User: The target is 2-amino-4-hydroxy-6-hydroxymethyldihydropteridine pyrophosphokinase from Bacteroides graminisolvens, and the binder is an antibody Fv.

Target sequence: MNTCIICLGSNDGREQNLQLARERLTEIYPSVRFSEAYLTAAEGLQNPSPFLNQVAVVHTRQTAHEVRATLKELEREAGRLPAHKQLEVIKLDADLLQFNDRVLKPADMQRSYVQRGMAQVMTNE

Starting design: VH: QITLKESGPTLVKPTQTLTLTCTFSGFSMSDDNQPVSWIRQPPGKALEWLASIKNNDRKGYNPSLKSRLTVTKDTSKNQVVLTMTNMDPVDTATYYCARATLDGLGYWGQGTLVTVSS VL: DIQMTQSPSSLSTSVGDRVTITCRASQDIEDDLAWYQQKPGKAPKLLIYDASSLESGVASRFSGSGSGTDFTFTISSLQPEDVATYFCQQTWAKVLTFGQGTKLEIK

Co-folded model of the target and the binder:
Amino acid sequence: MNTCIICLGSNDGREQNLQLARERLTEIYPSVRFSEAYLTAAEGLQNPSPFLNQVAVVHTRQTAHEVRATLKELEREAGRLPAHKQLEVIKLDADLLQFNDRVLKPADMQRSYVQRGMAQVMTNE
Amino acid sequence: QITLKESGPTLVKPTQTLTLTCTFSGFSMSDDNQPVSWIRQPPGKALEWLASIKNNDRKGYNPSLKSRLTVTKDTSKNQVVLTMTNMDPVDTATYYCARATLDGLGYWGQGTLVTVSS
Amino acid sequence: DIQMTQSPSSLSTSVGDRVTITCRASQDIEDDLAWYQQKPGKAPKLLIYDASSLESGVASRFSGSGSGTDFTFTISSLQPEDVATYFCQQTWAKVLTFGQGTKLEIK
Repeated sequence: MNTCIICLGSNDGREQNLQLARERLTEIYPSVRFSEAYLTAAEGLQNPSPFLNQVAVVHTRQTAHEVRATLKELEREAGRLPAHKQLEVIKLDADLLQFNDRVLKPADMQRSYVQRGMAQVMTNE
Repeated sequence: QITLKESGPTLVKPTQTLTLTCTFSGFSMSDDNQPVSWIRQPPGKALEWLASIKNNDRKGYNPSLKSRLTVTKDTSKNQVVLTMTNMDPVDTATYYCARATLDGLGYWGQGTLVTVSS
Repeated sequence: DIQMTQSPSSLSTSVGDRVTITCRASQDIEDDLAWYQQKPGKAPKLLIYDASSLESGVASRFSGSGSGTDFTFTISSLQPEDVATYFCQQTWAKVLTFGQGTKLEIK
């Protein structure tokens, strides 16, 4: 079984899209655990809408590639379009941050809300 | 049956403000997640993105032109409006509006040529 | 801004020939690349998205490949109706950018 740390984020339809993500991840990965959600200010964007963020941990036999593919499909289900990039609209980001001991997104892992979320979901790992 | 059509002046003088209207049918922005974009093409040159707008009034502008551009919508009229200030002869181009799909810019208007000259 | 460089700028070949056009991005854009066809006086038409996916209703002789910075667009057997200019477009960044185009003609 592989341990995956996932970060969910949204700045458009925040509550609805994170709810969709939680429901879908629970269907796909029965072991999933979620942190509390954290509201953060937008950084470096013209769009001032804040982000709602949430950390998840899952255990799966999937490879990292298969997990990323699942997360990309989840983003599309939330209504993410390529053209939203021009608006700085993120219906859903679902990022694989860590796969087992391998940190895939080191900068994201350093964010305070990610660290707090990981502490909540990793208590009995 | 999704269609888009650009309308507005075809000739403007330097320094004037250009206003173009995109009128569309076959979808409604009030319930639609797909942005509408303005893109121009100078004669013989590459396409250039100008601005985009979404049903919740989120907007994006090309940073190189942002000080000159305003995009707005009137959802009840199925219209998106582009305003571009301080026109110059180098802004002579065909102006398109386009609607995004899951795949890309899947629906385009026929375009309107805007000539900027004295 | 991400620069998109196409090669060749123009190409003349015969009906039935295989056509290959390349597009290079100035940075890694993964597979966030589209190809458009534009006939004279007409708006662009989306052919390929995500580097290799064929848009619905587009003929199967059109294909795309590549990832990262180097991309290829192919017409397996050129038809008379394929005379057009072809553009790549990156969808990676906020600021959309397009290749300068490849004008395709029949000998």

How does this design sit on the target?

Expert: It gathers around a largely helical stretch of the target, from Gly79 to Val89. The heavy chain covers target Leu81, His84 and Leu87, while the light chain meets target Lys85, Gln86 and Glu88. All structures here are predicted, and each outcome comes from comparing computed interfaces, not from measurement. Binder residues are marked heavy or light and numbered sequentially along each chain. Each trial modifies the template, meaning the best design so far.

User: What does changing heavy arginine 58 to histidine do?

Expert: This CDR-H2 arginine hydrogen-bonds to target Asn47 and rests against Val89. Predicted affinity falls with the replacement. The variant has no reliable placement, but histidine may be too short to reach those partners.

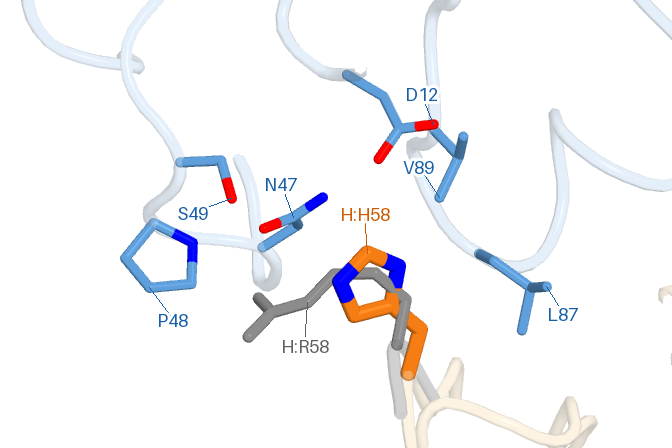
Heavy arginine 58 to histidine near target Asn47, Leu87 and Val89, with the old side chain gray, the new one orange and target residues blue. Dashes in these pictures mark polar contacts in a single prediction; only those that persist from model to model count as bonds in the text.

User: What about heavy tyrosine 61 to histidine, heavy leucine 102 to tyrosine and light lysine 94 to tyrosine together?

Expert: Heavy Tyr61 grazes target Gln46, and heavy Leu102 lies against target Leu81. Light Lys94 hydrogen-bonds to target Gln46 and forms a salt bridge with Glu88. The combination is strongly disfavored by the calculation. Its position is uncertain; losing the charge pair may matter, though no single replacement can be blamed.

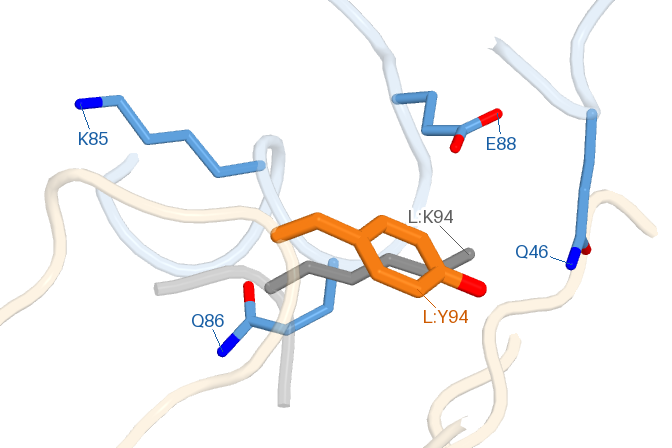
Light lysine 94 to tyrosine, with target Gln46, Lys85, Gln86 and Glu88.

User: And light aspartate 32 to threonine?

Expert: Light Asp32, in CDR-L1, forms a salt bridge with target Lys85. Predicted affinity falls sharply. No dependable arrangement emerges, plausibly because neutral threonine cannot complement this positively charged patch.

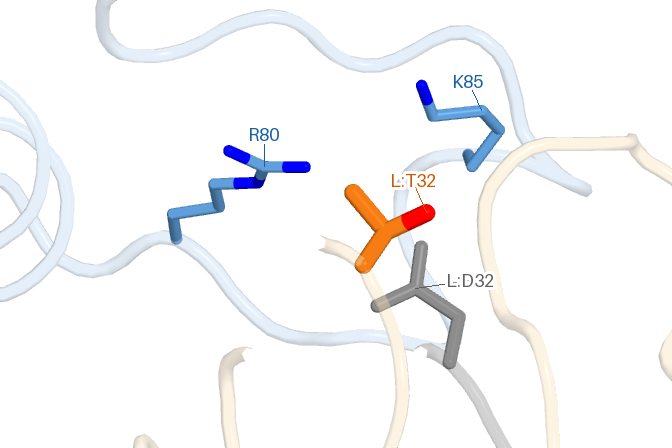
Light aspartate 32 to threonine, with target Arg80 and Lys85.

User: How do heavy asparagine 33 to leucine, heavy proline 35 to leucine and light tryptophan 92 to aspartate fare?

Expert: Heavy Asn33 hydrogen-bonds to target Gly79 and His84, heavy Pro35 nestles against target Ala83, His84 and Leu87, and the light Trp92 backbone bonds to target Lys85. This trial is computed to be highly unfavorable, so the start remains the template. The new contacts are unresolved. Leucine's inability to make side-chain hydrogen bonds at heavy 33 is one possible cause.

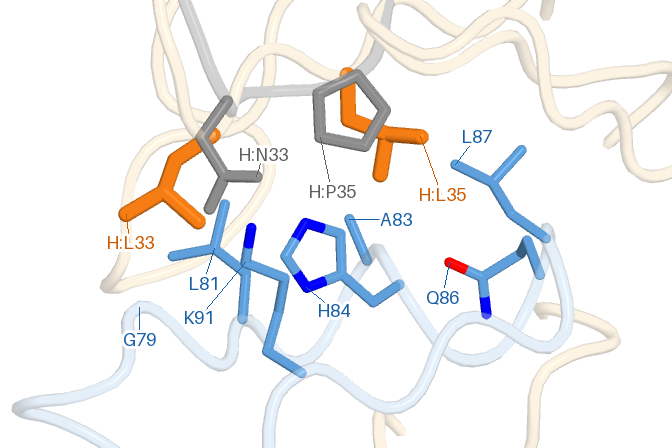
Heavy asparagine 33 and proline 35, each to leucine, overlaid on the template's pose near target Gly79, His84 and Leu87.

User: What happens with heavy lysine 59 to methionine, light aspartate 50 to tyrosine and light leucine 96 to serine?

Expert: Heavy Lys59 skims target Leu87, light Asp50 has no consistent partner, and light Leu96 leans on target Gln86. Predicted affinity rises greatly, and all three replacements enter the template.

Light Tyr50 now lies against target Lys72, Arg76 and Pro82, while heavy Met59 and light Ser96 make only glancing contact. Elsewhere, heavy Asp103 gains a salt bridge to target Arg76, and heavy Asn33 rearranges its hydrogen bonds. An aromatic ring suits proline and the long stems of lysine and arginine, so the tyrosine may contribute, but its effect is not isolated.

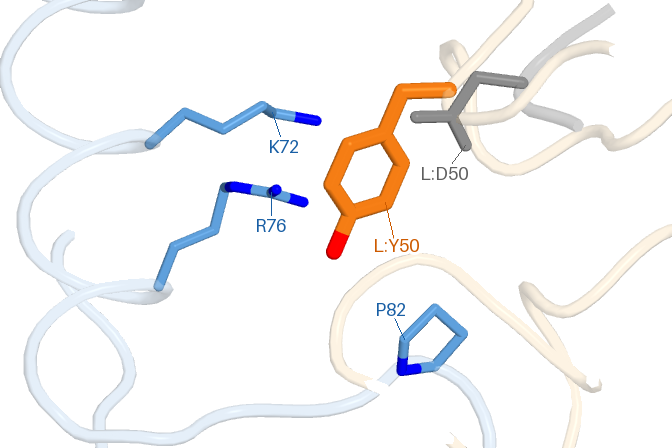
Light aspartate 50 to tyrosine, with target Lys72, Arg76 and Pro82.

User: What about heavy glycine 60 to glutamate?

Expert: Heavy Gly60 just brushes target Gln86 and Leu87. The calculation strongly disfavors the replacement. The binder sits differently, and the glutamate finds no lasting partner, suggesting that the original arrangement has little room for a charged side chain here.

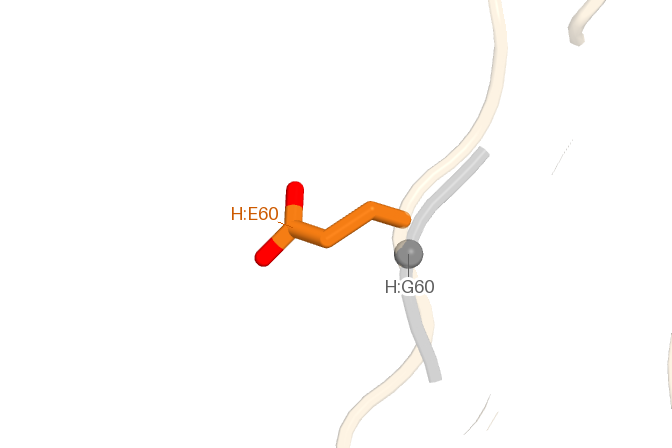
Heavy glycine 60 to glutamate, with the template overlaid on the variant's pose.

User: And heavy serine 52 to glycine, heavy threonine 101 to valine and light tyrosine 50 to glycine?

Expert: Heavy Ser52 contacts target Leu87, heavy Thr101 grazes target Leu81 and Pro82, and light Tyr50 covers the patch around target Arg76. Predicted affinity falls steeply. The binder shifts, and none of the new residues keeps a steady contact. The glycines probably remove useful packing surface, though the three effects cannot be separated.

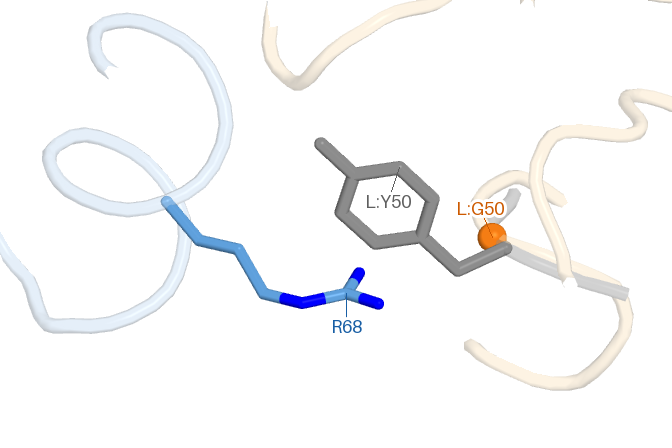
Light tyrosine 50 to glycine near target Arg68, with the template overlaid on the variant's pose.

User: What comes of heavy serine 37 to threonine, heavy serine 52 to asparagine and heavy arginine 58 to lysine?

Expert: Heavy Ser37 skims target Gln86, and heavy Ser52 meets target Leu87. Heavy Arg58 hydrogen-bonds to target Asn47 and the Leu87 backbone. The set is computed to be very unfavorable. The binder adopts another orientation with all three positions disengaged. Lysine keeps the charge but, like histidine, lacks arginine's broad hydrogen-bonding tip, which could be part of the reason.

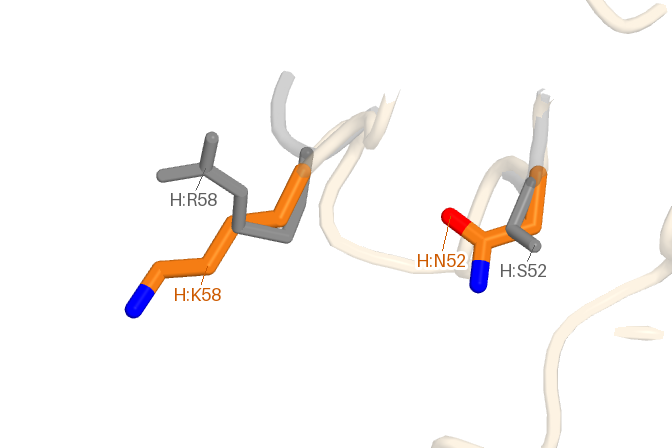
Heavy arginine 58 to lysine and serine 52 to asparagine, with the template overlaid on the variant's pose.

User: How does heavy proline 35 to valine fare?

Expert: In the template, this CDR-H1 proline touches target His84 and Leu87. The replacement is favored by the calculation and joins the template. Valine sits against target Leu81 and Leu87, and its branched, nonpolar side chain likely suits those leucines. Nearby, heavy Asn33 regains hydrogen bonds to target Gly79 and His84 while giving up others.

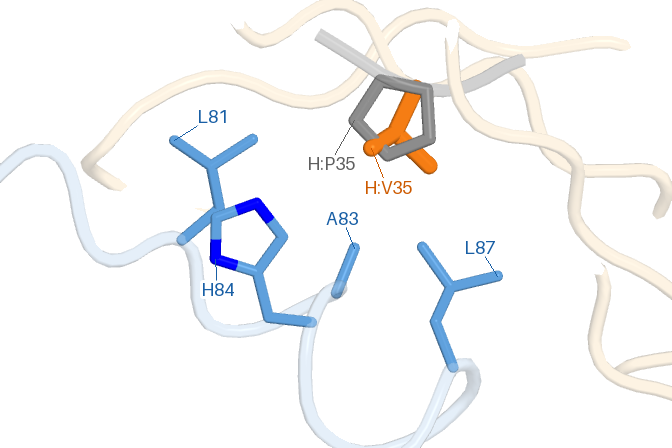
Heavy proline 35 to valine, with target Leu81, Ala83, His84 and Leu87.

User: What about heavy threonine 101 to valine by itself?

Expert: This CDR-H3 threonine only brushes target Leu81 and Pro82. Predicted affinity falls. Valine makes the same faint contacts, while heavy Asn33 loses its packing against target Leu81 and heavy Ser52 gains a hydrogen bond to target Gln86. These contacts do not clearly explain the result.

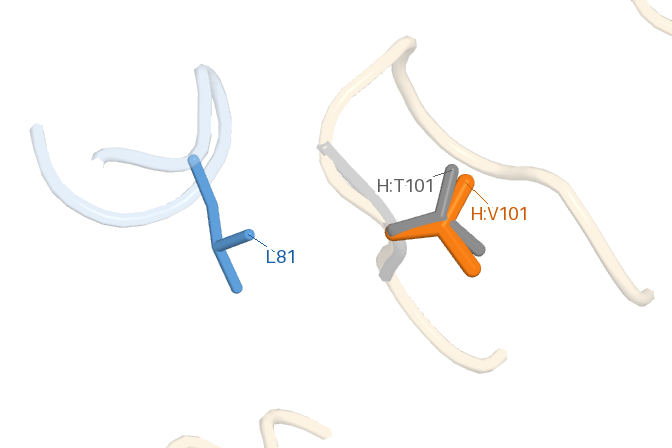
Heavy threonine 101 to valine, with target Leu81.

User: And heavy serine 37 to tyrosine?

Expert: Heavy Ser37 scarcely reaches target Gln86. Tyrosine is computed to be strongly unfavorable. It packs against target Ala83 and Gln86 and hydrogen-bonds to the latter, but heavy Val35 loses target Leu81. The ring may crowd the interface, costing more than its added contacts provide.

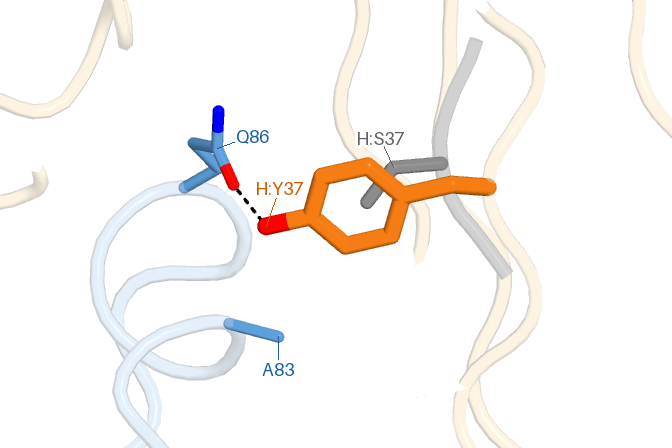
Heavy serine 37 to tyrosine, with target Ala83 and Gln86.

User: What happens with heavy asparagine 33 to glutamate, heavy valine 35 to threonine and light lysine 94 to alanine?

Expert: Heavy Asn33 bonds to target Gly79 and His84, heavy Val35 meets target Leu81 and Leu87, and light Lys94 engages target Gln46, Gln86 and Glu88. There is a large fall in predicted affinity. The variant cannot be placed reliably. Altered hydrogen bonding, a hydroxyl beside the leucines and removal of the lysine's charge could each contribute.

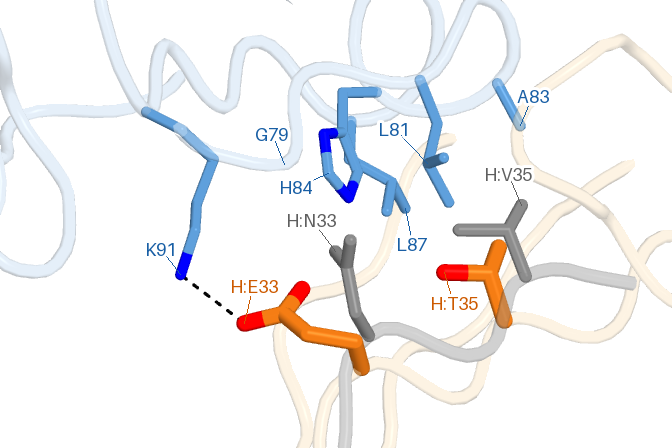
Heavy asparagine 33 to glutamate and valine 35 to threonine, with target Gly79, Leu81, His84 and Leu87.

User: What does light alanine 93 to lysine do?

Expert: Light Ala93, in CDR-L3, grazes target Lys85. Predicted affinity is essentially unchanged, and the template keeps alanine. The lysine makes equally slight contact, so its side chain probably stays in solvent.

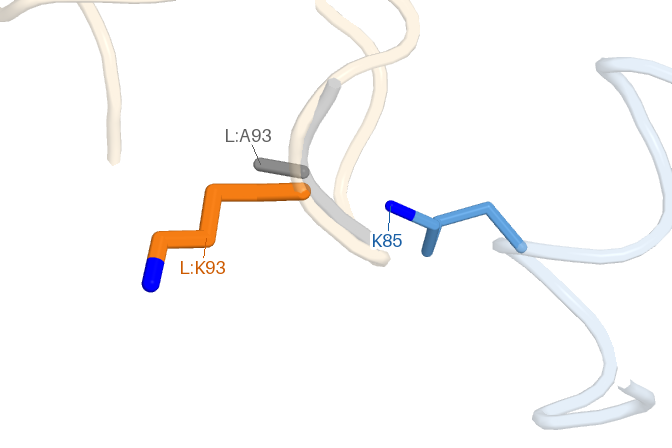
Light alanine 93 to lysine, with target Lys85.

User: How about heavy threonine 101 to asparagine, light tyrosine 49 to methionine and light serine 96 to phenylalanine?

Expert: Heavy Thr101 skims target Leu81 and Pro82, light Tyr49 in the framework rests on target Arg76, and light Ser96 brushes target Gln86. The calculation heavily disfavors this trial. Heavy Asn101 stays peripheral, light Met49 loses the arginine, and light Phe96 presses on target Pro82, Ala83 and Gln86. Lost aromatic packing or excess bulk near target Gln86 may be responsible.

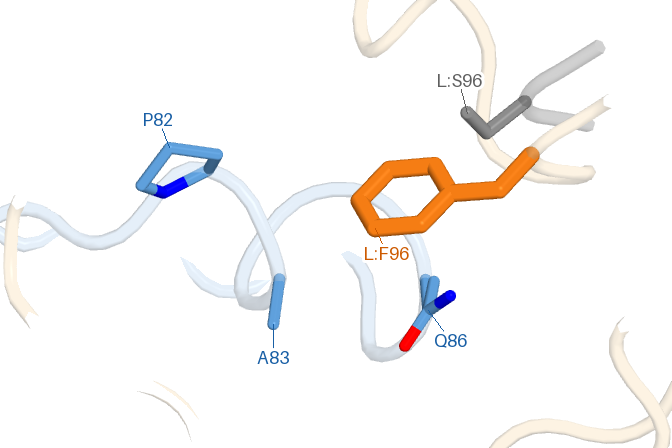
Light serine 96 to phenylalanine, with target Pro82, Ala83 and Gln86.

User: And heavy aspartate 103 to glutamine?

Expert: Heavy Asp103, in CDR-H3, forms a salt bridge with target Arg76. The replacement is computed to be unfavorable. Glutamine merely grazes target Pro82, heavy Leu102 loses target Arg76, and light Tyr50 loses target Lys72. The charge pair thus seems to steady neighboring contacts too.

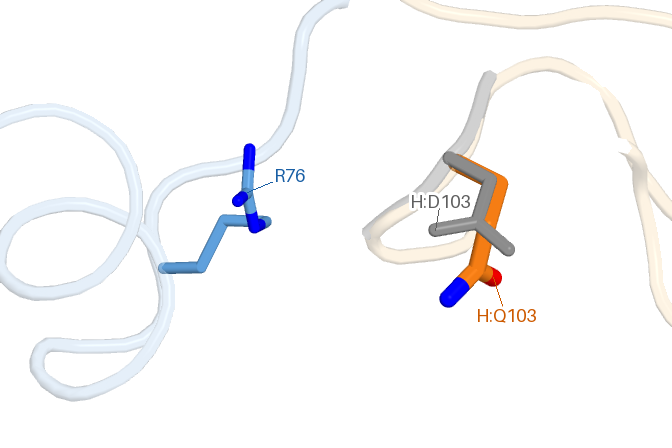
Heavy aspartate 103 to glutamine, with target Arg76.

User: Which design comes out best overall?

Expert: It is the template carrying heavy Val35, heavy Met59, light Tyr50 and light Ser96. Its predicted affinity is far above the start's, and its interface is modelled with confidence.

Its sequence: VH: QITLKESGPTLVKPTQTLTLTCTFSGFSMSDDNQVVSWIRQPPGKALEWLASIKNNDRMGYNPSLKSRLTVTKDTSKNQVVLTMTNMDPVDTATYYCARATLDGLGYWGQGTLVTVSS VL: DIQMTQSPSSLSTSVGDRVTITCRASQDIEDDLAWYQQKPGKAPKLLIYYASSLESGVASRFSGSGSGTDFTFTISSLQPEDVATYFCQQTWAKVSTFGQGTKLEIK

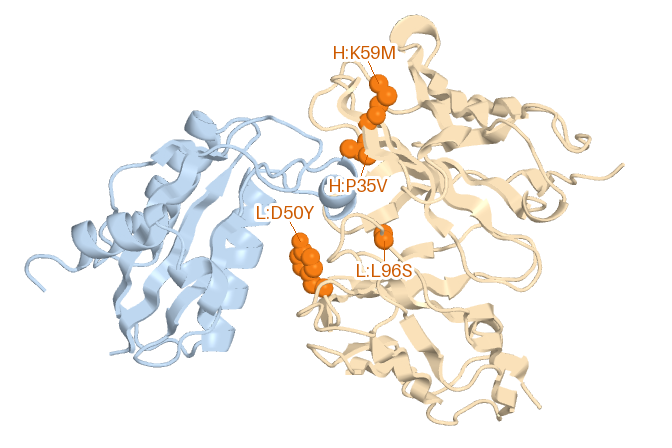
The whole final complex, with the target pale blue, the binder pale orange and side chains that differ from the start as orange spheres.

User: What does this target want from a binder?

Expert: The predictions favor acidic side chains facing its basic patch. Heavy Asp103 pairs with target Arg76, and light Asp32 pairs with target Lys85 at the start and Lys72 in the best design. Single replacements also support nonpolar valine at heavy 35 against target Leu81 and Leu87, and a long arginine at heavy 58 beside target Asn47 and Val89.

With less certainty, since the evidence comes from combined replacements, they favor aromatic rings at light 49 and 50 against target Arg76, a hydrogen-bonding asparagine at heavy 33, leucine at heavy 102, serine at heavy 52, and lysine at light 94 opposite target Glu88.

Light 93 tolerates lysine, whereas heavy 101 does better as threonine despite its faint contacts. The predictions disfavor neutralizing the salt bridges and adding bulk around target Gln86, particularly at heavy 37 and 60 and possibly at light 96.